Designing a minibinder for the antitoxin YezG

The site on YezG, an antitoxin from Bacillaceae, poses a problem of mixed chemistry. Phenylalanine, methionine and tyrosine offer greasy surfaces to cover, but they lie among acidic side chains and arginines that are costly to take out of water. A binder has to bury the first kind without stranding the second.

The target sequence: MSAQVESYYQQMANLIVDMIPEDWQEVKLYAESRRGYQGIFFYYFSNEKDEWVYYMDIPEKCDVPQEEFDNLNTNLSFCIKDFKNDYEAEFEEPWTGFQLTLSHNGNFNVHFNYDENSLDPMLTEVAWAYEQLGLVPSEDSFNKTLLDEYLEEKEKGKRYPFLEPVKEE

The starting design, a 64-residue minibinder with two helices joined by a loop: NEIKKLLKKLMELLKKSFFILKRMFKIAQKNPDYPEEQIEIIEFLLERIKKEFKEIDKELKKEQ

The two are predicted to dock like this:
């Protein structure tokens, strides 16, 4: 692993840890880059809440000032954008996305995807949370509408390997 | 009651806008001549509308 890549891993891990103001067991982050679009989100499993917490819910659920959270979230987004740009400058076959797992004991795993993502980017977040974490949005929510669209495509036989759980060694 | 009716109408308008923008986003991403800065703006609007859905849903639950 190059020193530059390892530096980005450390930067991402530090930002994620700073964003979570309580004890947690595991963080799962998804990132992808498409033309004109960068999709980034994570969930963490809260020890106190005994559930997965969506990162954008941290200010409300953990009483963190919105400005403090927004600053850290912006830095995470810039970190991942810089990581992508530097990776493309160095390697012929750049990644199109990655999944990151960080365990409470400091174990850190990254799985890169190099294929184009054909799933509508507006479906990716709910589809990923469903496939990876088993999370279903509430029946009357807008996100359930998005999940239903994804499930309809899946029922027709469409596969999205980048949403499948990443096996750890 | 009147507020609840207006919030439901706003929700329906936002749903229509979201799906139009979603279609625009997909078309723009496939067109190599479409400026990337414009694609970023469309994505920003889509995310903003999703946020508004969440806020309106909260308000509808209060009015029950």
């Amino acid at each position: 692993m190059s020193a530059q890549v390892e530096s980005y891993y450390q930067q991402m891990a530090n930002l994620i840890v700073d964003m979570i103001p309580e004890d947690w067991q595991e963080v799962k982050l998804y990132a992808e880059s498409r033309r004109g679009y960068q999709g980034i989100f994570f969930y963490y499993f809260s020890n106190e809440k005994d559930e997965w917490v969506y990162y954008m819910d941290i200010p409300e659920k953990c009483d963190v000032p919105q400005e403090e959270f927004d600053n850290l979230n912006t830095n995470l987004s810039f970190c991942i954008k810089d990581f992508k740009n530097d990776y493309e400058a160095e390697f012929e076959e750049p990644w199109t996305g990655f999944q990151l797992t960080l365990s409470h004991n400091g174990n850190f795993n990254v799985h890169f995807n190099y294929d184009e993502n054909s799933l509508d980017p507006m479906l990716t977040e709910v589809a990923w949370a469903y496939e990876q974490l088993g999370l279903v949005p509430s029946e009357d929510s807008f996100n359930k509408t998005l999940l239903d669209e994804y499930l309809e495509e899946k029922e027709k036989g469409k596969r999205y390997p980048f949403l499948e759980p990443v096996k750890e060694e | 009651n009147e507020i609840k009716k207006l919030l439901k109408k706003l929700m329906e308008l936002l749903k229509k806008s979201f799906f139009i923008l979603k279609r625009m986003f997909k078309i723009a991403q496939k067109n190599p001549d479409y400026p990337e800065e414009q694609i970023e703006i469309i994505e920003f609007l889509l995310e903003r509308i999703k946020k508004e859905f969440k806020e309106i849903d909260k308000e509808l639950k209060k009015e029950q």

All structures here are modeled, and every effect on binding is a computed estimate that no experiment has tested.

The first candidate changes the binder at p.Lys22Trp and p.Pro32Gln, and is expected to be a much weaker binder than the start, which remains the running best. Lys22, in the first helix, forms salt bridges with the target's Asp120 and Glu149, while the backbone of Pro32, in the loop, hydrogen bonds to target Arg35. The variant cannot be placed reliably on YezG, and neither change can be singled out.

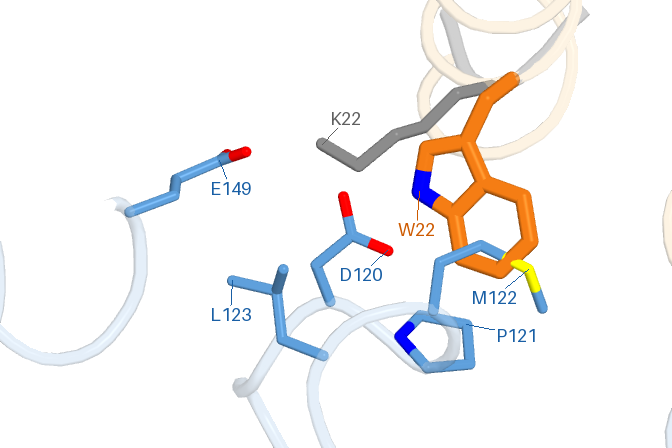
The change p.Lys22Trp, laid onto the earlier pose near target Asp120, Met122 and Glu149, with the old side chain gray, the new one orange and target residues blue. Only one of the repeated predictions is pictured each time, with dashes for its possible hydrogen bonds; the discussion ignores those that don't recur across predictions.

With p.Asp57Glu in the second helix, the design is expected to be a stronger binder. The aspartate sits close to the like charge of target Asp140, whereas the glutamate hydrogen bonds to the backbone of target Phe142. One extra methylene probably lets the acid trade repulsion for a partner. Although binder Ala28 loses its backbone hydrogen bond to target Arg35, this becomes the running best.

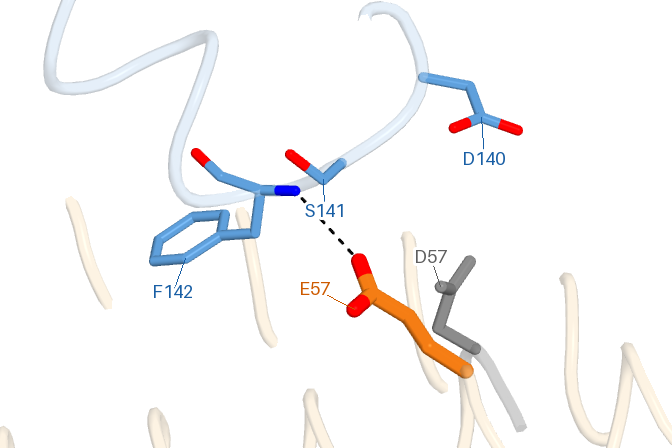
The change p.Asp57Glu beside target Asp140, Ser141 and Phe142.

Combining p.Phe25Leu, p.Asn31Glu and p.Phe53Ala is expected to give a far weaker binder. In the running best, Phe25 rests against the target's Tyr37, Pro121 and Met122, Phe53 meets its Phe142, and the Asn31 backbone bonds to its Arg35. No dependable complex emerges. Removing an aromatic ring from each helix plausibly costs packing, though the new loop charge could also contribute.

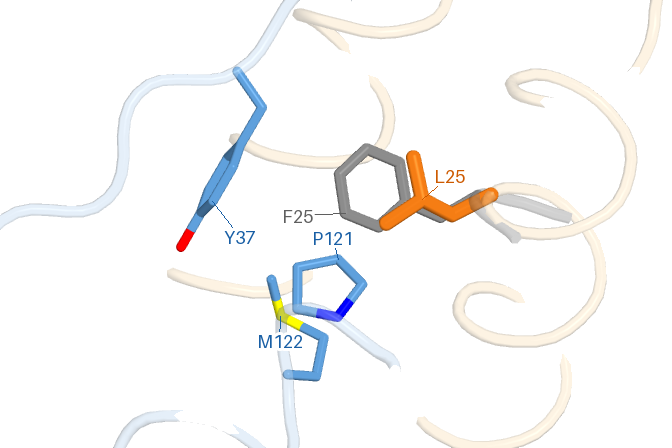
The change p.Phe25Leu with target Tyr37, Pro121 and Met122.

A candidate carrying p.Phe18Val, p.Glu36Gly and p.Lys58Arg is expected to be a weaker binder. In the first helix, Val18 still meets target Met122 and Phe142 but falls short of Leu146, which the ring reaches. In the second, Gly36 gives up a salt bridge to target Arg35, while Arg58 preserves the one to target Glu60. Other contacts come and go, but the two shortened side chains seem the likeliest causes.

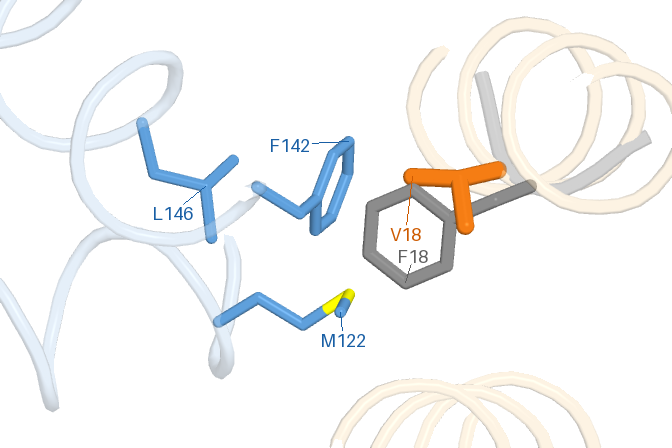
The change p.Phe18Val with target Met122, Phe142 and Leu146.

On its own, p.Lys50Asn is expected to make a much weaker binder. Lys50, in the second helix, only grazes the target's Glu125 and Phe142, yet the variant has no trustworthy binding arrangement. Such slight contacts do not explain the drop.

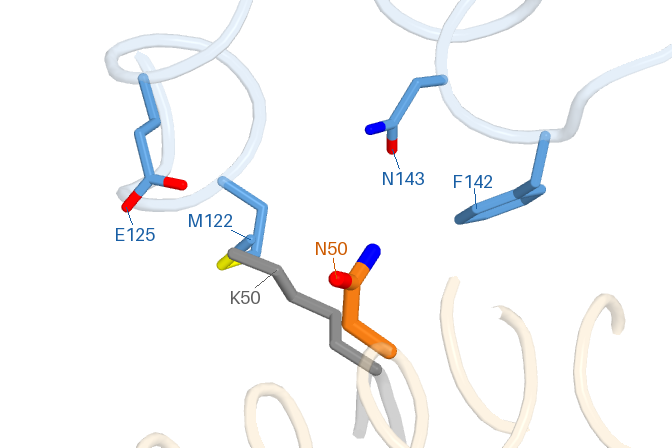
The change p.Lys50Asn near target Met122, Glu125 and Phe142.

The first-helix change p.Lys15Ile is also expected to yield a far weaker binder. Lys15 lies against target Phe142, and with isoleucine the model finds no convincing fit. Lysine can lay its long, flexible chain along a ring while keeping its charge in water, which a short, branched side chain may be unable to mimic.

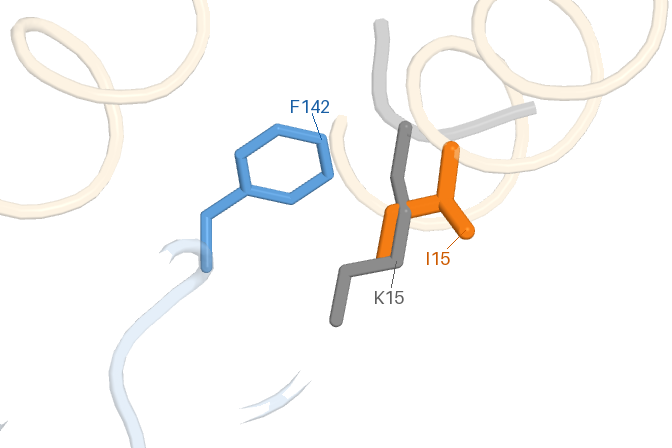
The change p.Lys15Ile beside target Phe142.

Next comes p.Gln29His, expected to be a much weaker binder. Near the end of the first helix, the Gln29 side chain hydrogen bonds to the backbone of target Arg35. Histidine leaves the binder's placement uncertain. It can form hydrogen bonds too, but its rigid ring may not present a donor where glutamine's amide does.

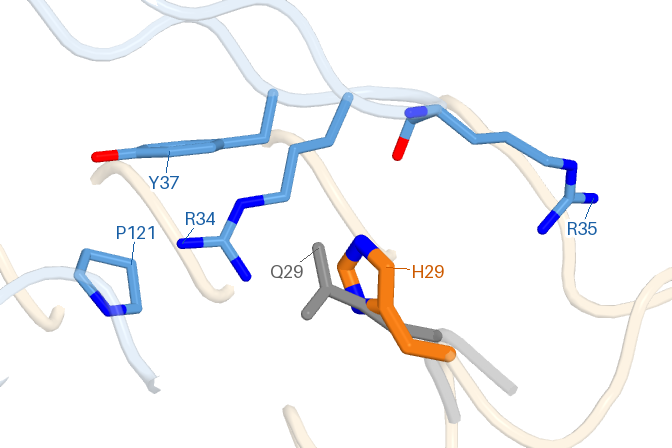
The change p.Gln29His near target Arg34, Arg35 and Tyr37.

After p.Tyr34Trp in the loop, the design is expected to be about as strong a binder as before, and the change is not kept. Both residues hydrogen bond to target Arg35 through their backbone, which probably explains why ring size matters little.

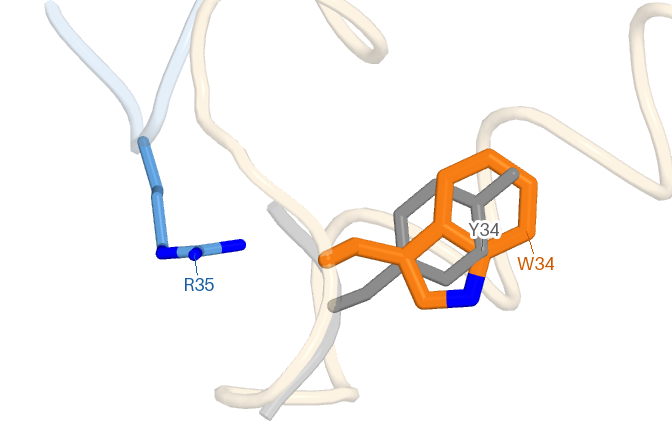
The change p.Tyr34Trp beside target Arg35.

A weaker binder is expected from p.Phe19Leu. Phe19, on the first helix, leans on the target's Phe142 and Thr145, while leucine makes no lasting contact with YezG. Both are hydrophobic, so in this design the ring's reach and flat face appear to be what count.

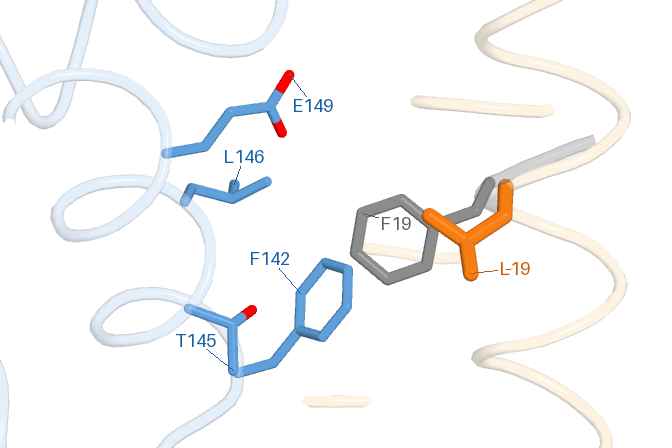
The change p.Phe19Leu near target Phe142 and Thr145.

The pair p.Lys22Asn and p.Ile39Pro is expected to produce a far weaker binder. Besides making its salt bridges, Lys22 touches target Met122 and Leu123, and Ile39 covers target Arg35 and Gly36. The variant does not dock convincingly. Proline lacks a backbone NH and could distort the second helix, but its effect cannot be separated from the asparagine's.

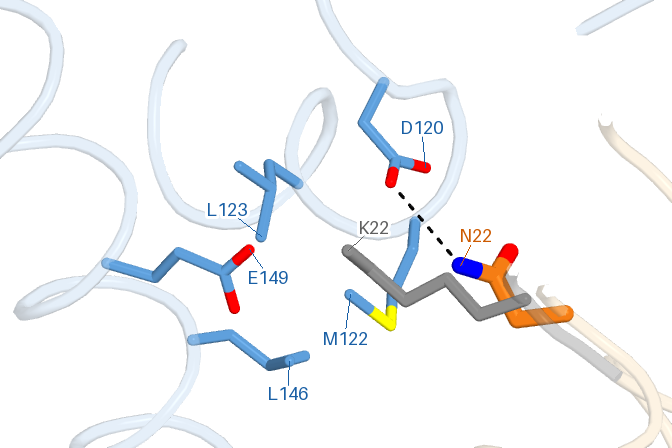
The change p.Lys22Asn near target Asp120, Leu123 and Glu149.

With p.Lys22Arg, p.Tyr34Val and p.Lys54Ser, the candidate is expected to be a comparable binder, so the running best stands. Arg22 retains the salt bridges to target Asp120 and Glu149, and Val34 retains the backbone bond to target Arg35. Ser54, in the second helix, drops a salt bridge to the target's Asp57, while binder Lys26 gains one to target Asp120. Gains and losses may simply cancel.

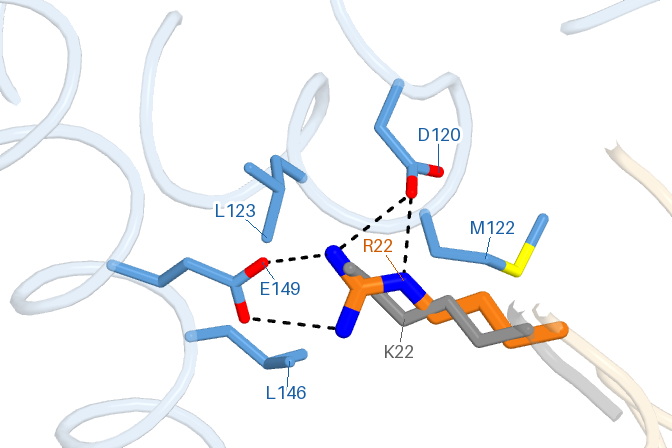
The change p.Lys22Arg near target Asp120, Met122 and Glu149.

Together, p.Lys15Ser, p.Phe19Tyr and p.Lys54Glu are expected to make a much weaker binder. Lys15 and Phe19 both contact target Phe142, and Lys54 pairs with target Asp57. The new complex is too uncertain to read, but disturbed packing around that phenylalanine and an acid facing another acid are both plausible costs.

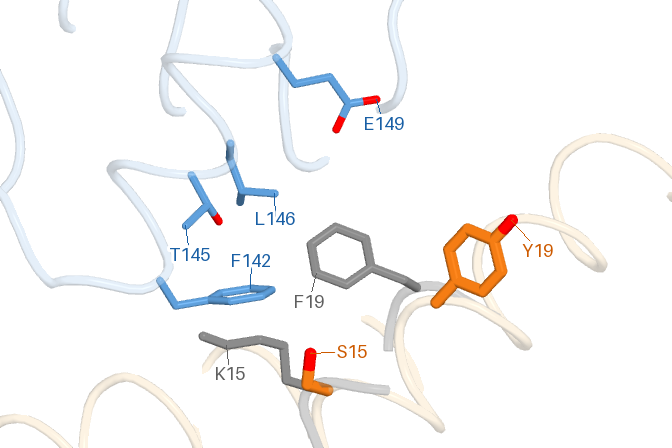
The changes p.Phe19Tyr and p.Lys15Ser near target Phe142, Thr145 and Leu146.

The candidate with p.Gln29Val is expected to be a far weaker binder. Valine's side chain cannot make glutamine's hydrogen bond to the backbone of target Arg35, and no clear binding mode appears. Taken with the histidine result, this suggests that the position needs both reach and a well-placed polar tip.

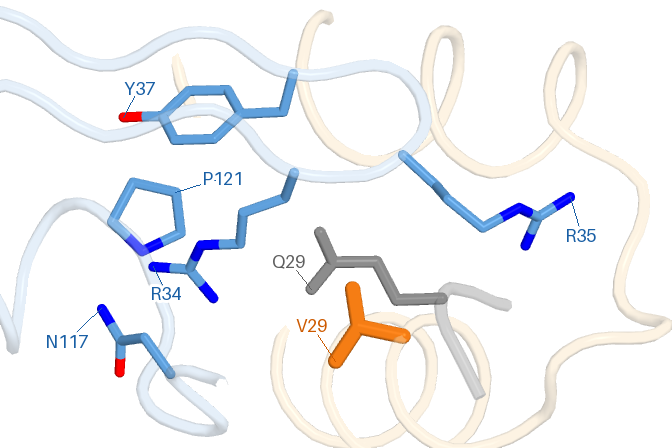
The change p.Gln29Val near target Arg34, Arg35 and Tyr37.

Introducing p.Phe18Tyr, p.Glu43Ala and p.Lys50Asn gives what is expected to be a stronger binder, and all three join Glu57 in the running best. Tyr18 keeps the ring's contacts with target Met122, Phe142 and Leu146 and adds a hydrogen bond to target Asp120, a natural match for a greasy patch bordered by an acid. On the second helix, Ala43 still touches target Tyr37, and Asn50 now settles against target Met122. The binder's Phe25 and Gln29 also pick up target Arg34.

No single change can take the credit. Since p.Lys50Asn alone is predicted to weaken binding sharply, its effect seems to depend on the residues around it.

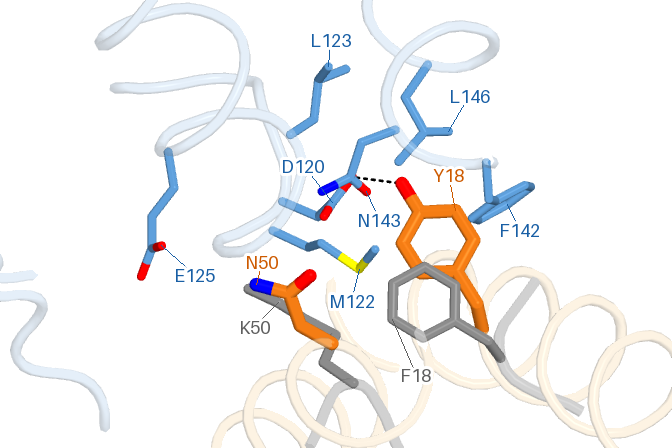
The changes p.Phe18Tyr and p.Lys50Asn among target Asp120, Met122, Phe142 and Leu146.

Adding p.Phe19Leu, p.Ala28Tyr and p.Asp33Ser is expected to leave a binder of similar strength, and none is carried forward. Leu19 again loses touch with target Phe142. Ala28 and Asp33 only brush target Arg35, whereas Tyr28 bonds to it through the backbone and Ser33 has no stable contact. The salt bridges from binder Lys22 and Glu36 also disappear. The new bond may compensate in part, but the contacts do not fully explain why leucine is tolerated here.

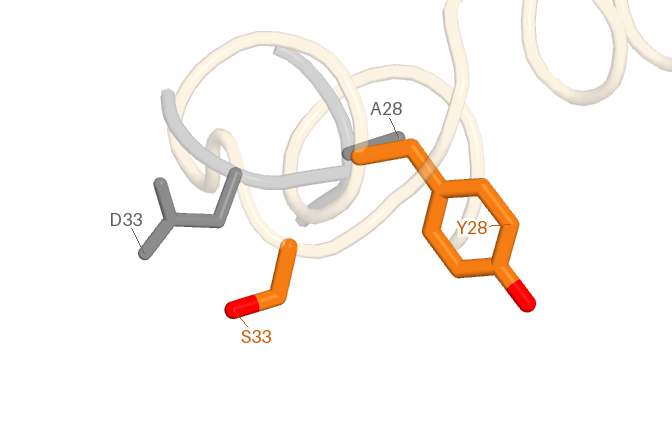
The changes p.Ala28Tyr and p.Asp33Ser, with no target residue close enough to draw.

The loop change p.Asn31Asp is expected to make the binder neither stronger nor weaker, and is set aside. Its backbone hydrogen bond to target Arg35 survives, as suits a contact that does not use the side chain. Elsewhere, binder Lys61 loses a salt bridge to target Asp140 with no evident net cost.

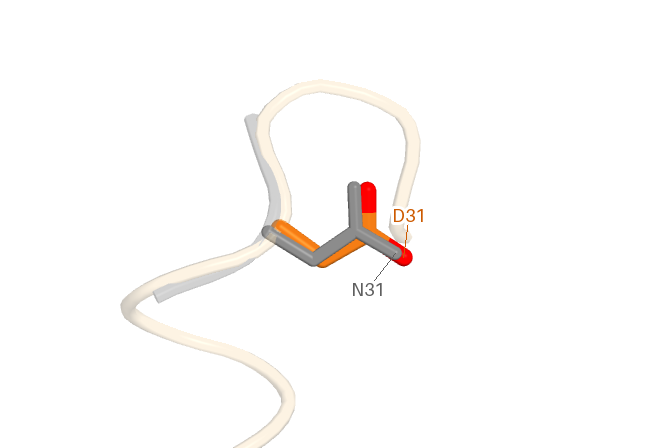
The change p.Asn31Asp, with no target residue near enough to show.

With p.Lys9Glu, the candidate is expected to be about as strong a binder as the running best, which stays in place. Neither residue at this first-helix position steadily engages YezG, so the charge reversal probably just faces water.

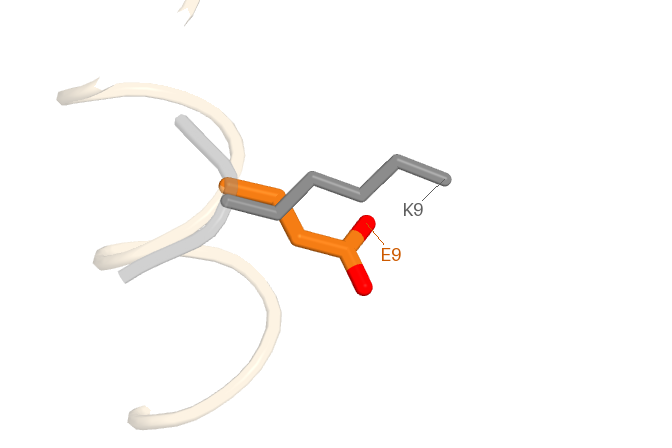
The change p.Lys9Glu, with no target residue within drawing range.

The combination of p.Lys22Ser and p.Glu40Asn is expected to be a stronger binder and becomes the running best. Ser22 replaces the salt bridge to target Asp120 with a hydrogen bond, and binder Phe25 now touches that aspartate too. Asn40, in the second helix, keeps a backbone-to-backbone hydrogen bond with target Gly36 but no longer presses against it. A small hydroxyl side chain may allow a closer fit around target Asp120, though either change could be responsible. In this setting, position 22 evidently needs no positive charge.

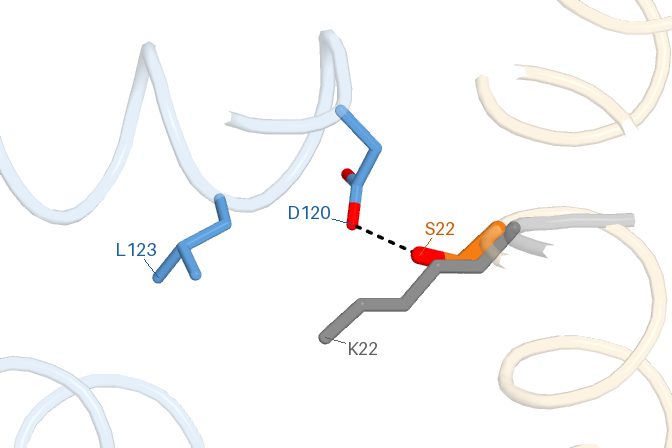
The change p.Lys22Ser beside target Asp120 and Leu123.

The overall best design carries p.Phe18Tyr, p.Lys22Ser, p.Glu40Asn, p.Glu43Ala, p.Lys50Asn and p.Asp57Glu. It is expected to be a far stronger binder than the start, and its interface is modeled with confidence.

Its sequence: NEIKKLLKKLMELLKKSYFILSRMFKIAQKNPDYPEEQINIIAFLLERINKEFKEIEKELKKEQ

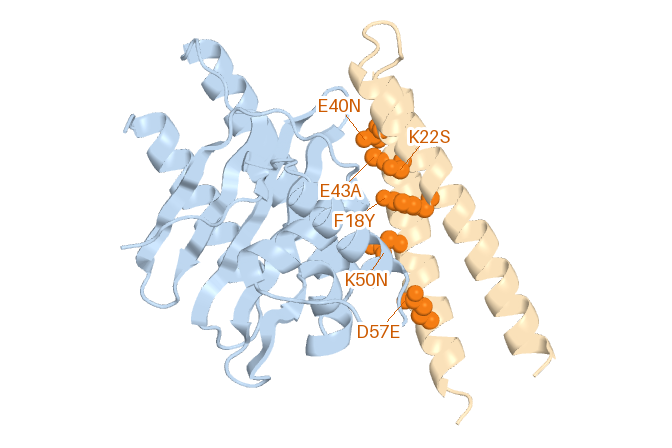
The whole final complex, with the target pale blue, the binder pale orange and side chains that differ from the start as orange spheres.

Against YezG, the predictions favor aromatic packing edged with well-placed polar groups. Rings at binder positions 18, 19 and 53, along with the long chain of Lys15, gather around target Phe142, while binder Phe25 covers target Tyr37 and Pro121. Hydroxyls at 18 and 22 meet target Asp120, although each arrives with other changes, as do Asn40, Ala43 and Asn50. Glutamate at 57, long enough to reach the backbone of target Phe142, is the one gain isolated on its own.

Around target Arg35, the predictions favor keeping the binder's glutamine at 29, an acid at 36, isoleucine at 39 and a loop that offers its backbone at 31, 32 and 34. Side chains at 9, 31 and 34 allow some freedom. The changes to avoid are histidine or valine at 29 and isoleucine at 15 and, on less direct evidence, shrinking the interface rings, putting proline in the second helix or placing an acid at 54.